Scientist: The target is the addiction module toxin RelE from Cyclobacteriaceae: MKVNVQLSKEAENDVLESFRWYESAKKGLGDEFLERLDFALNVIGENPVAYSFRYKKLVRAYPMNQFPFLILYIVKEGFVDVISIFHTSQNPKVWKKRI

The starting nanobody is: QVQLVESGGGLVQPRGSLRLSCAASGFTFGLYPMSWYRQAPGKEREMVSTISMAGSTTNYSDSVKGRFTISRDNAKNTVYLHMNSLKPEDTAVYYCNAPNRDDIPWGQGTQVTVSS

Computed backbone of the complex, before any changes:
């Protein structure tokens, strides 16, 4: 892995909320969500600048496979700061207030 | 406080077995892959094994593949290393850490000594 990818506190809470929701829908589905997230974070760390900006020239977006989420992140000096794990049906204000 | 506490090391004869544990606190353990590392005297710390956050993907260095098994229990915030068929070359202090985080302090480690 080339660049460290770190979840912000708010992004960690996003993941926990989504995990709990999927587990309540079907046991084991939360684990599938975490597996897809883990894959995505590794891909982002290999080439953080490969994905387009979603907000100004600051926030980039990675679309998760199999789950309707965007990983929203900022490339900082020496690491990637994931600011949100964003469900695509939600209002973008949810993550824009985190900037 | 972020803390990692390794345990389960000891003195063991060749071909013996040990189970190491690493208890994590102060961060959301289940959201990070975890690795075991080891450091023999006079050598650099080396990665031994890694496990994904959900536990479904594991990797091993060539020197331990087939003999060691990594596992985790996210409900207990613990990662394990089951070591079988131990050799004198496995003698080292063993540490856990999160390979994707550079801000987690190393624990004291746990000494594994395989007699010759």
């Amino acid at each position: 892995m080339k660049v460290n990818v770190q979840l912000s506190k708010e992004a960690e809470n996003d993941v926990l909320e989504s995990f709990r929701w999927y587990e309540s829908a079907k046991k084991g589905l939360g684990d599938e969500f975490l597996e897809r997230l883990d894959f995505a974070l590794n891909v982002i760390g290999e080439n953080p600048v490969a994905y387009s900006f979603r907000y100004k020239k600051l926030v980039r977006a990675y679309p998760m496979n199999q789950f309707p989420f965007l990983i929203l992140y900022i490339v900082k000096e020496g690491f990637v700061d994931v600011i949100s794990i964003f469900h695509t049906s939600q209002n973008p204000k949810v993550w824009k207030k985190r900037i | 406080q972020v803390q990692l506490v390794e345990s389960g090391g000891g003195l063991v004869q060749p071909r013996g077995s040990l189970r190491l544990s690493c208890a994590a606190s102060g961060f959301t353990f289940g959201l990070y892959p975890m690795s075991w590392y080891r450091q023999a005297p006079g050598k650099e710390r080396e990665m031994v094994s890694t496990i994904s956050m959900a536990g479904s993907t594991t990797n091993y260095s060539d020197s331990v593949k087939g003999r060691f098994t990594i596992s985790r229990d996210n409900a207990k915030n613990t990662v394990y290393l089951h070591m079988n068929s131990l050799k004198p070359e496995d003698t080292a202090v063993y540490y856990c850490n999160a390979p994707n985080r550079d801000d987690i302090p190393w624990g004291q480690g746990t000494q594994v000594t395989v007699s010759s």

How does it sit, numbering each chain sequentially?

Colleague: Every structure and binding effect here is computed, not measured. In the binder's CDR1, Thr28 and Tyr32 hydrogen-bond to target Glu12, Thr28 rests on Leu16, and Leu31 nestles against Leu7, Glu12 and Val15. In CDR2, Met53 lies against target Leu34 and Asp38, while Ser56 hydrogen-bonds to Glu35. These target residues are helical, except Leu7 on a strand.

Scientist: What does S52R do in CDR2?

Colleague: Predicted binding is weaker. Binder Ser52 only grazes target Asp38. Arginine could in principle pair with that acid, but the variant has no reliable placement, perhaps for lack of room.

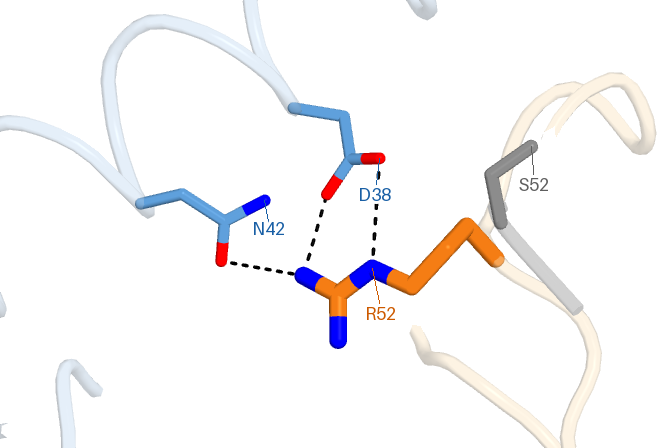
S52R near target Asp38 and Asn42, with the old side chain gray, the new one orange and target residues blue. Each close-up shows one of several predicted models, with close polar atoms joined by dashes; the text follows the consensus of the predictions, so the two can differ.

Scientist: And L31F+Y32D in CDR1?

Colleague: The predicted effect is strongly negative, leaving the pose uncertain. The pair enlarges a well-seated leucine and replaces target Glu12's tyrosine partner with a like charge. Either could be responsible.

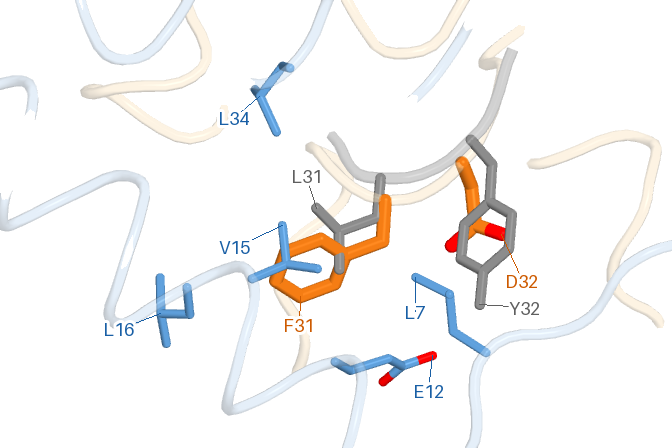
L31F+Y32D with target Leu7, Glu12 and Val15.

Scientist: What about T28K+S52H?

Colleague: It weakens predicted binding. Thr28's hydrogen bond and packing are at stake, and position 52 again grows, but without a dependable pose the cause stays open.

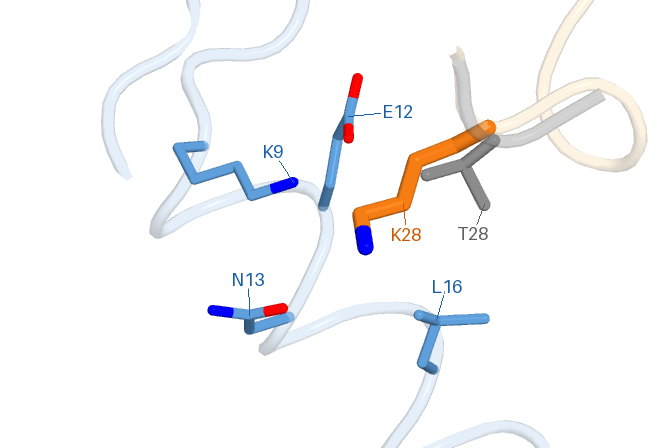
T28K, overlaid on the earlier pose, with target Glu12 and Leu16.

Scientist: How does A54S fare in CDR2?

Colleague: Its predicted effect is negative. Binder Ala54 only brushes target Asp31, Leu34 and Glu35, and the serine variant cannot be placed reliably. The contacts don't explain why.

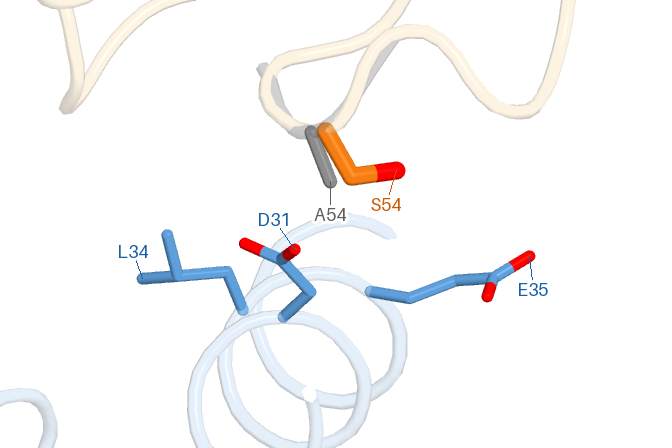
A54S, overlaid on the earlier pose, with target Asp31, Leu34 and Glu35.

Scientist: And S56T, nearby?

Colleague: Predicted binding is essentially unchanged. Threonine keeps a hydroxyl, yet serine's hydrogen bond to target Glu35 fades to a glancing contact. That bond seems dispensable in this pose.

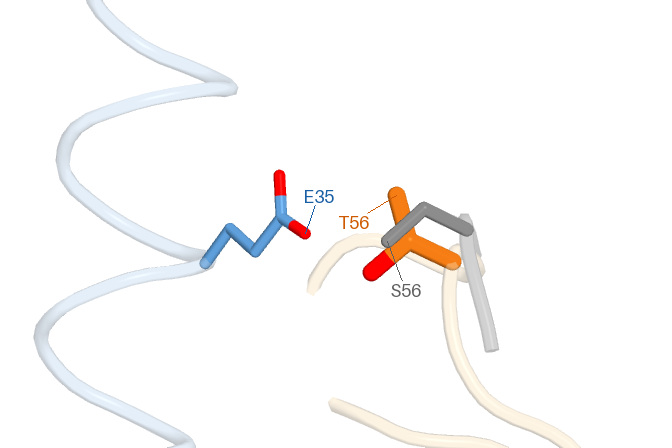
S56T beside target Glu35.

Scientist: What happens with Y32R?

Colleague: Predicted binding is much weaker. Arginine might seem a natural replacement for tyrosine opposite target Glu12, but no clear pose emerges. The aromatic ring may matter more than complementary charge.

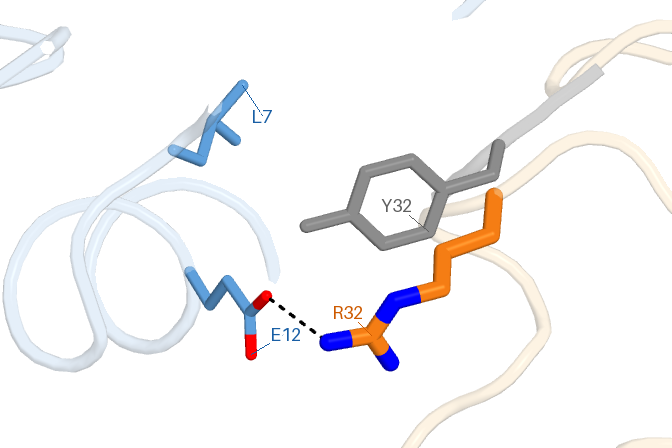
Y32R with target Leu7 and Glu12.

Scientist: In CDR3, what about R101Y?

Colleague: The predicted effect is neutral. Binder Arg101 skims target Gln6 and Glu12, and tyrosine makes no lasting contact, so the position looks peripheral.

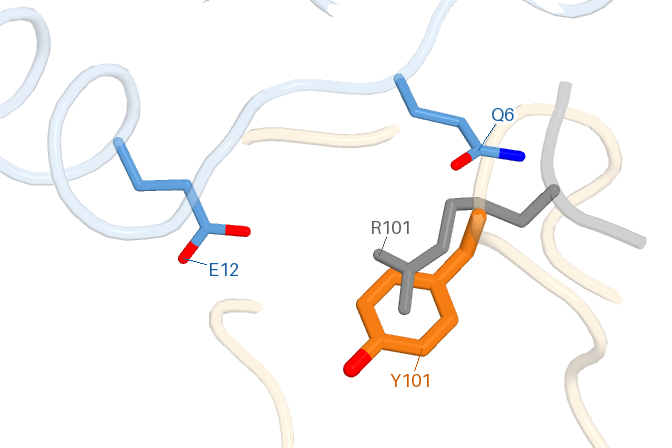
R101Y with target Gln6 and Glu12.

Scientist: And T28Y+N100F, spanning CDR1 and CDR3?

Colleague: Together they have a large negative predicted effect. Rings replace Thr28, a partner of target Glu12 and Leu16, and Asn100, which grazes target Asn4, Val5 and Gln6. Crowding is plausible, but the pose is too uncertain to tell.

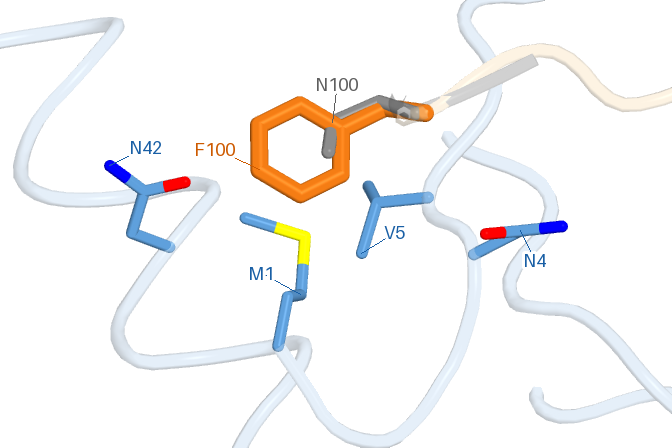
N100F, overlaid on the earlier pose, with target Asn4 and Val5.

Scientist: What comes of G30I+T58P?

Colleague: Predicted binding is much stronger, and this becomes the parent sequence. Gly30 has no steady contact, whereas Ile30 fits against target Leu16, Phe19 and Leu34. The pose shifts: binder Ala54 settles on Leu34, and framework Asn74 meets Phe19 and hydrogen-bonds to Asp31. Covering that hydrophobic patch is the likely explanation. Position 58 stays off the target, though proline could contribute indirectly, and this step doesn't separate the edits.

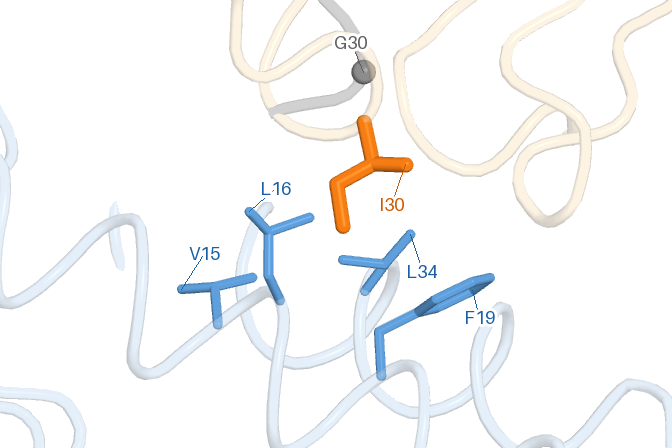
G30I with target Leu16, Phe19 and Leu34.

Scientist: On that parent sequence, how is L31F+Y32W?

Colleague: It makes predicted binding far weaker. Phe31 keeps target Leu7 and reaches Leu41, but gives up Glu12 and Val15, while binder Thr28 loses Leu16. Tyr32 now only brushes Glu12, and Trp32 has no steady partner. The larger residues may unseat CDR1.

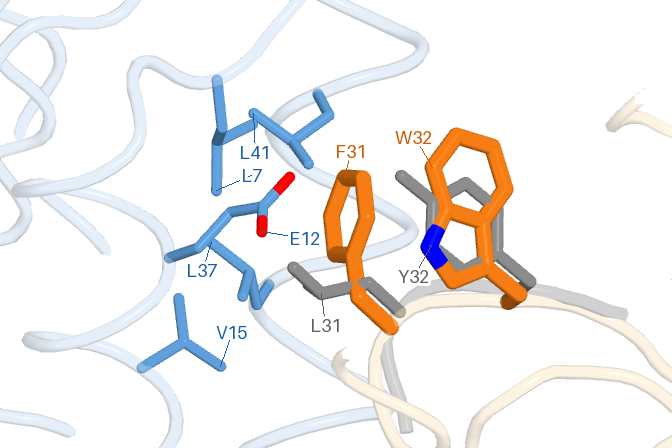
L31F+Y32W with target Leu7, Glu12, Val15 and Leu41.

Scientist: And A54S in this background?

Colleague: Here the predicted effect is positive, so Ser54 joins the parent sequence. Both residues lie against target Leu34 and Glu35, so the contacts alone don't explain the gain. The shifted pose may give the hydroxyl a better polar setting than the starting one does.

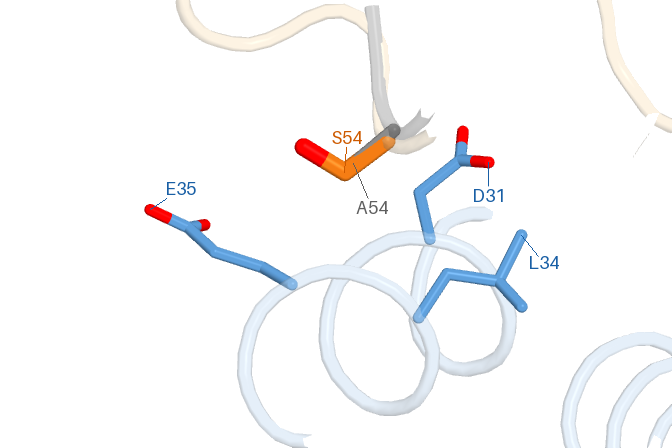
A54S with target Asp31, Leu34 and Glu35.

Scientist: What about Y32W+D103G?

Colleague: Predicted binding is stronger, and both edits carry forward. Neither new residue holds a target contact, and Tyr32's faint touch on Glu12 disappears, so any benefit is probably indirect, perhaps through loop shape. Tryptophan's acceptability here suggests Phe31 is the liability in L31F+Y32W, although the backgrounds differ.

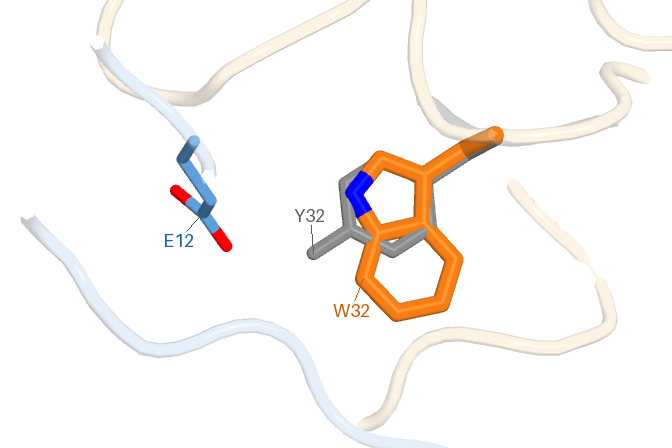
Y32W near target Glu12.

Scientist: How does S56Q turn out?

Colleague: The predicted effect is sharply negative. Glutamine hydrogen-bonds to target Glu32 and leans on Glu35, and the pose moves. Binder Leu31 gains Leu16, Ser52 bonds to Glu35, and Met53's backbone bonds to Asp38. But Thr28 loses its Glu12 bond, Ile30 leaves Leu34, and Leu31 leaves Leu7. The new contacts apparently cannot repay those CDR1 losses.

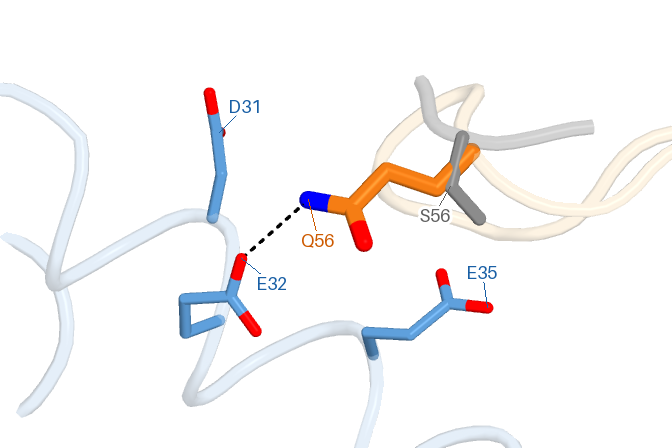
S56Q with target Glu32 and Glu35.

Scientist: And T28D+S54T?

Colleague: Predicted binding becomes much weaker, with no trustworthy pose. Asp28 would bring negative charge to target Glu12. Ser54, which in this parent sequence also hydrogen-bonds to Glu35, gains a methyl that may not fit. Neither edit is isolated.

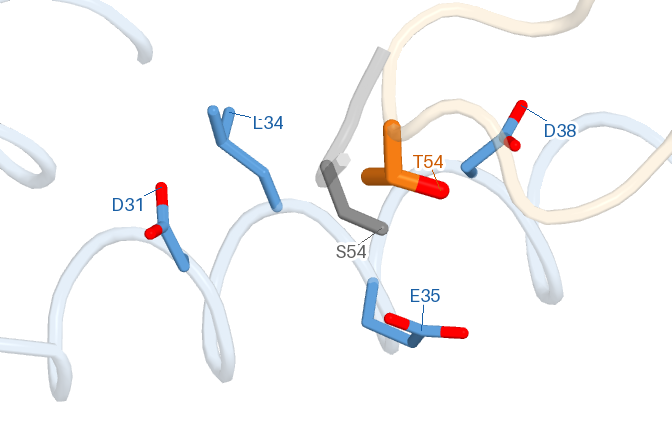
S54T with target Leu34 and Glu35.

Scientist: What does L31S+S54D do?

Colleague: It has a strongly negative predicted effect, and the placement is unresolved. Ser31 would forfeit leucine's hydrophobic packing on target Leu7 and Val15, while Asp54 would face the like charge of Glu35.

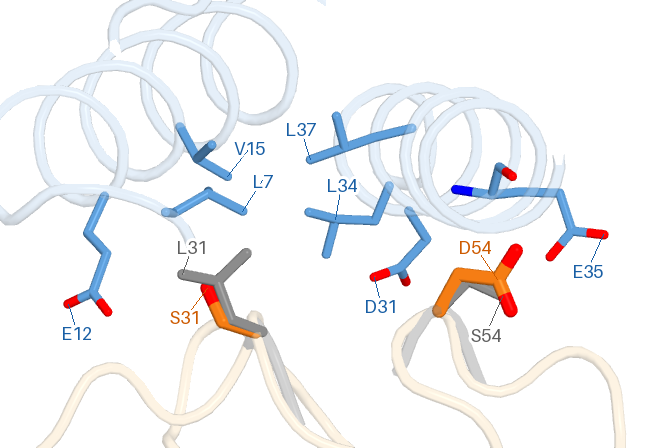
L31S+S54D, overlaid on the earlier pose, with target Leu7, Val15 and Glu35.

Scientist: And L31K+M53Y?

Colleague: The pair gives far weaker predicted binding and no settled pose. Lysine would put charge on a largely hydrophobic spot, and a rigid ring replaces flexible Met53, which lies along target Leu34, Leu37 and Asp38. Either could disrupt the fit.

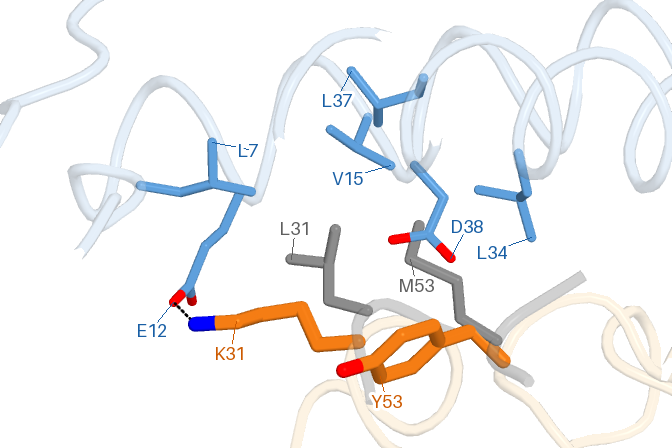
L31K+M53Y with target Leu7, Val15, Leu34 and Leu37.

Scientist: Which design is best overall?

Colleague: The one carrying G30I+Y32W+A54S+T58P+D103G: QVQLVESGGGLVQPRGSLRLSCAASGFTFILWPMSWYRQAPGKEREMVSTISMSGSTPNYSDSVKGRFTISRDNAKNTVYLHMNSLKPEDTAVYYCNAPNRDGIPWGQGTQVTVSS

Its predicted binding is much stronger than the starting design's, and its modelled interface is confident.

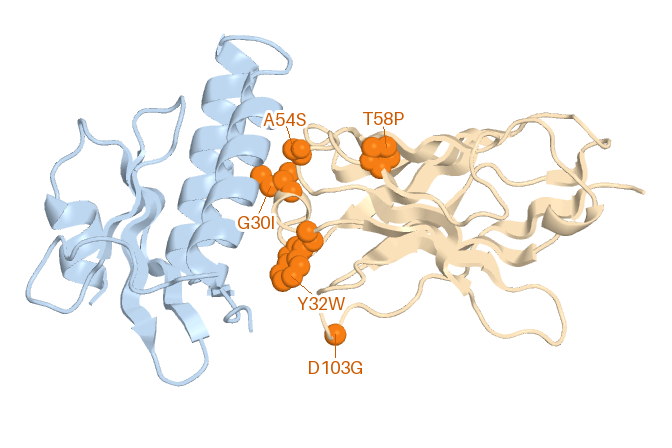
The final complex, with the target pale blue, the binder pale orange and side chains differing from the start as orange spheres.

Scientist: So what does this target want from a binder?

Colleague: The predictions favor aliphatic side chains on its hydrophobic surface: binder Ile30 on target Leu16, Phe19 and Leu34, Leu31 on Leu7 and Val15, and Met53 on Leu34 and Leu37. Around them, they favor compact, uncharged hydrogen-bond partners for the target's acids: Thr28 for Glu12, Asn74 for Asp31, and Ser56 and, in the shifted pose, Ser54 for Glu35. Position 32 does best with an aromatic.

They argue against bulk at binder position 52, glutamine at 56 and arginine at 32. Replacing Thr28, Leu31 or Met53, or putting an acid at 32 or 54, also looks unfavorable, though that evidence comes only from paired edits.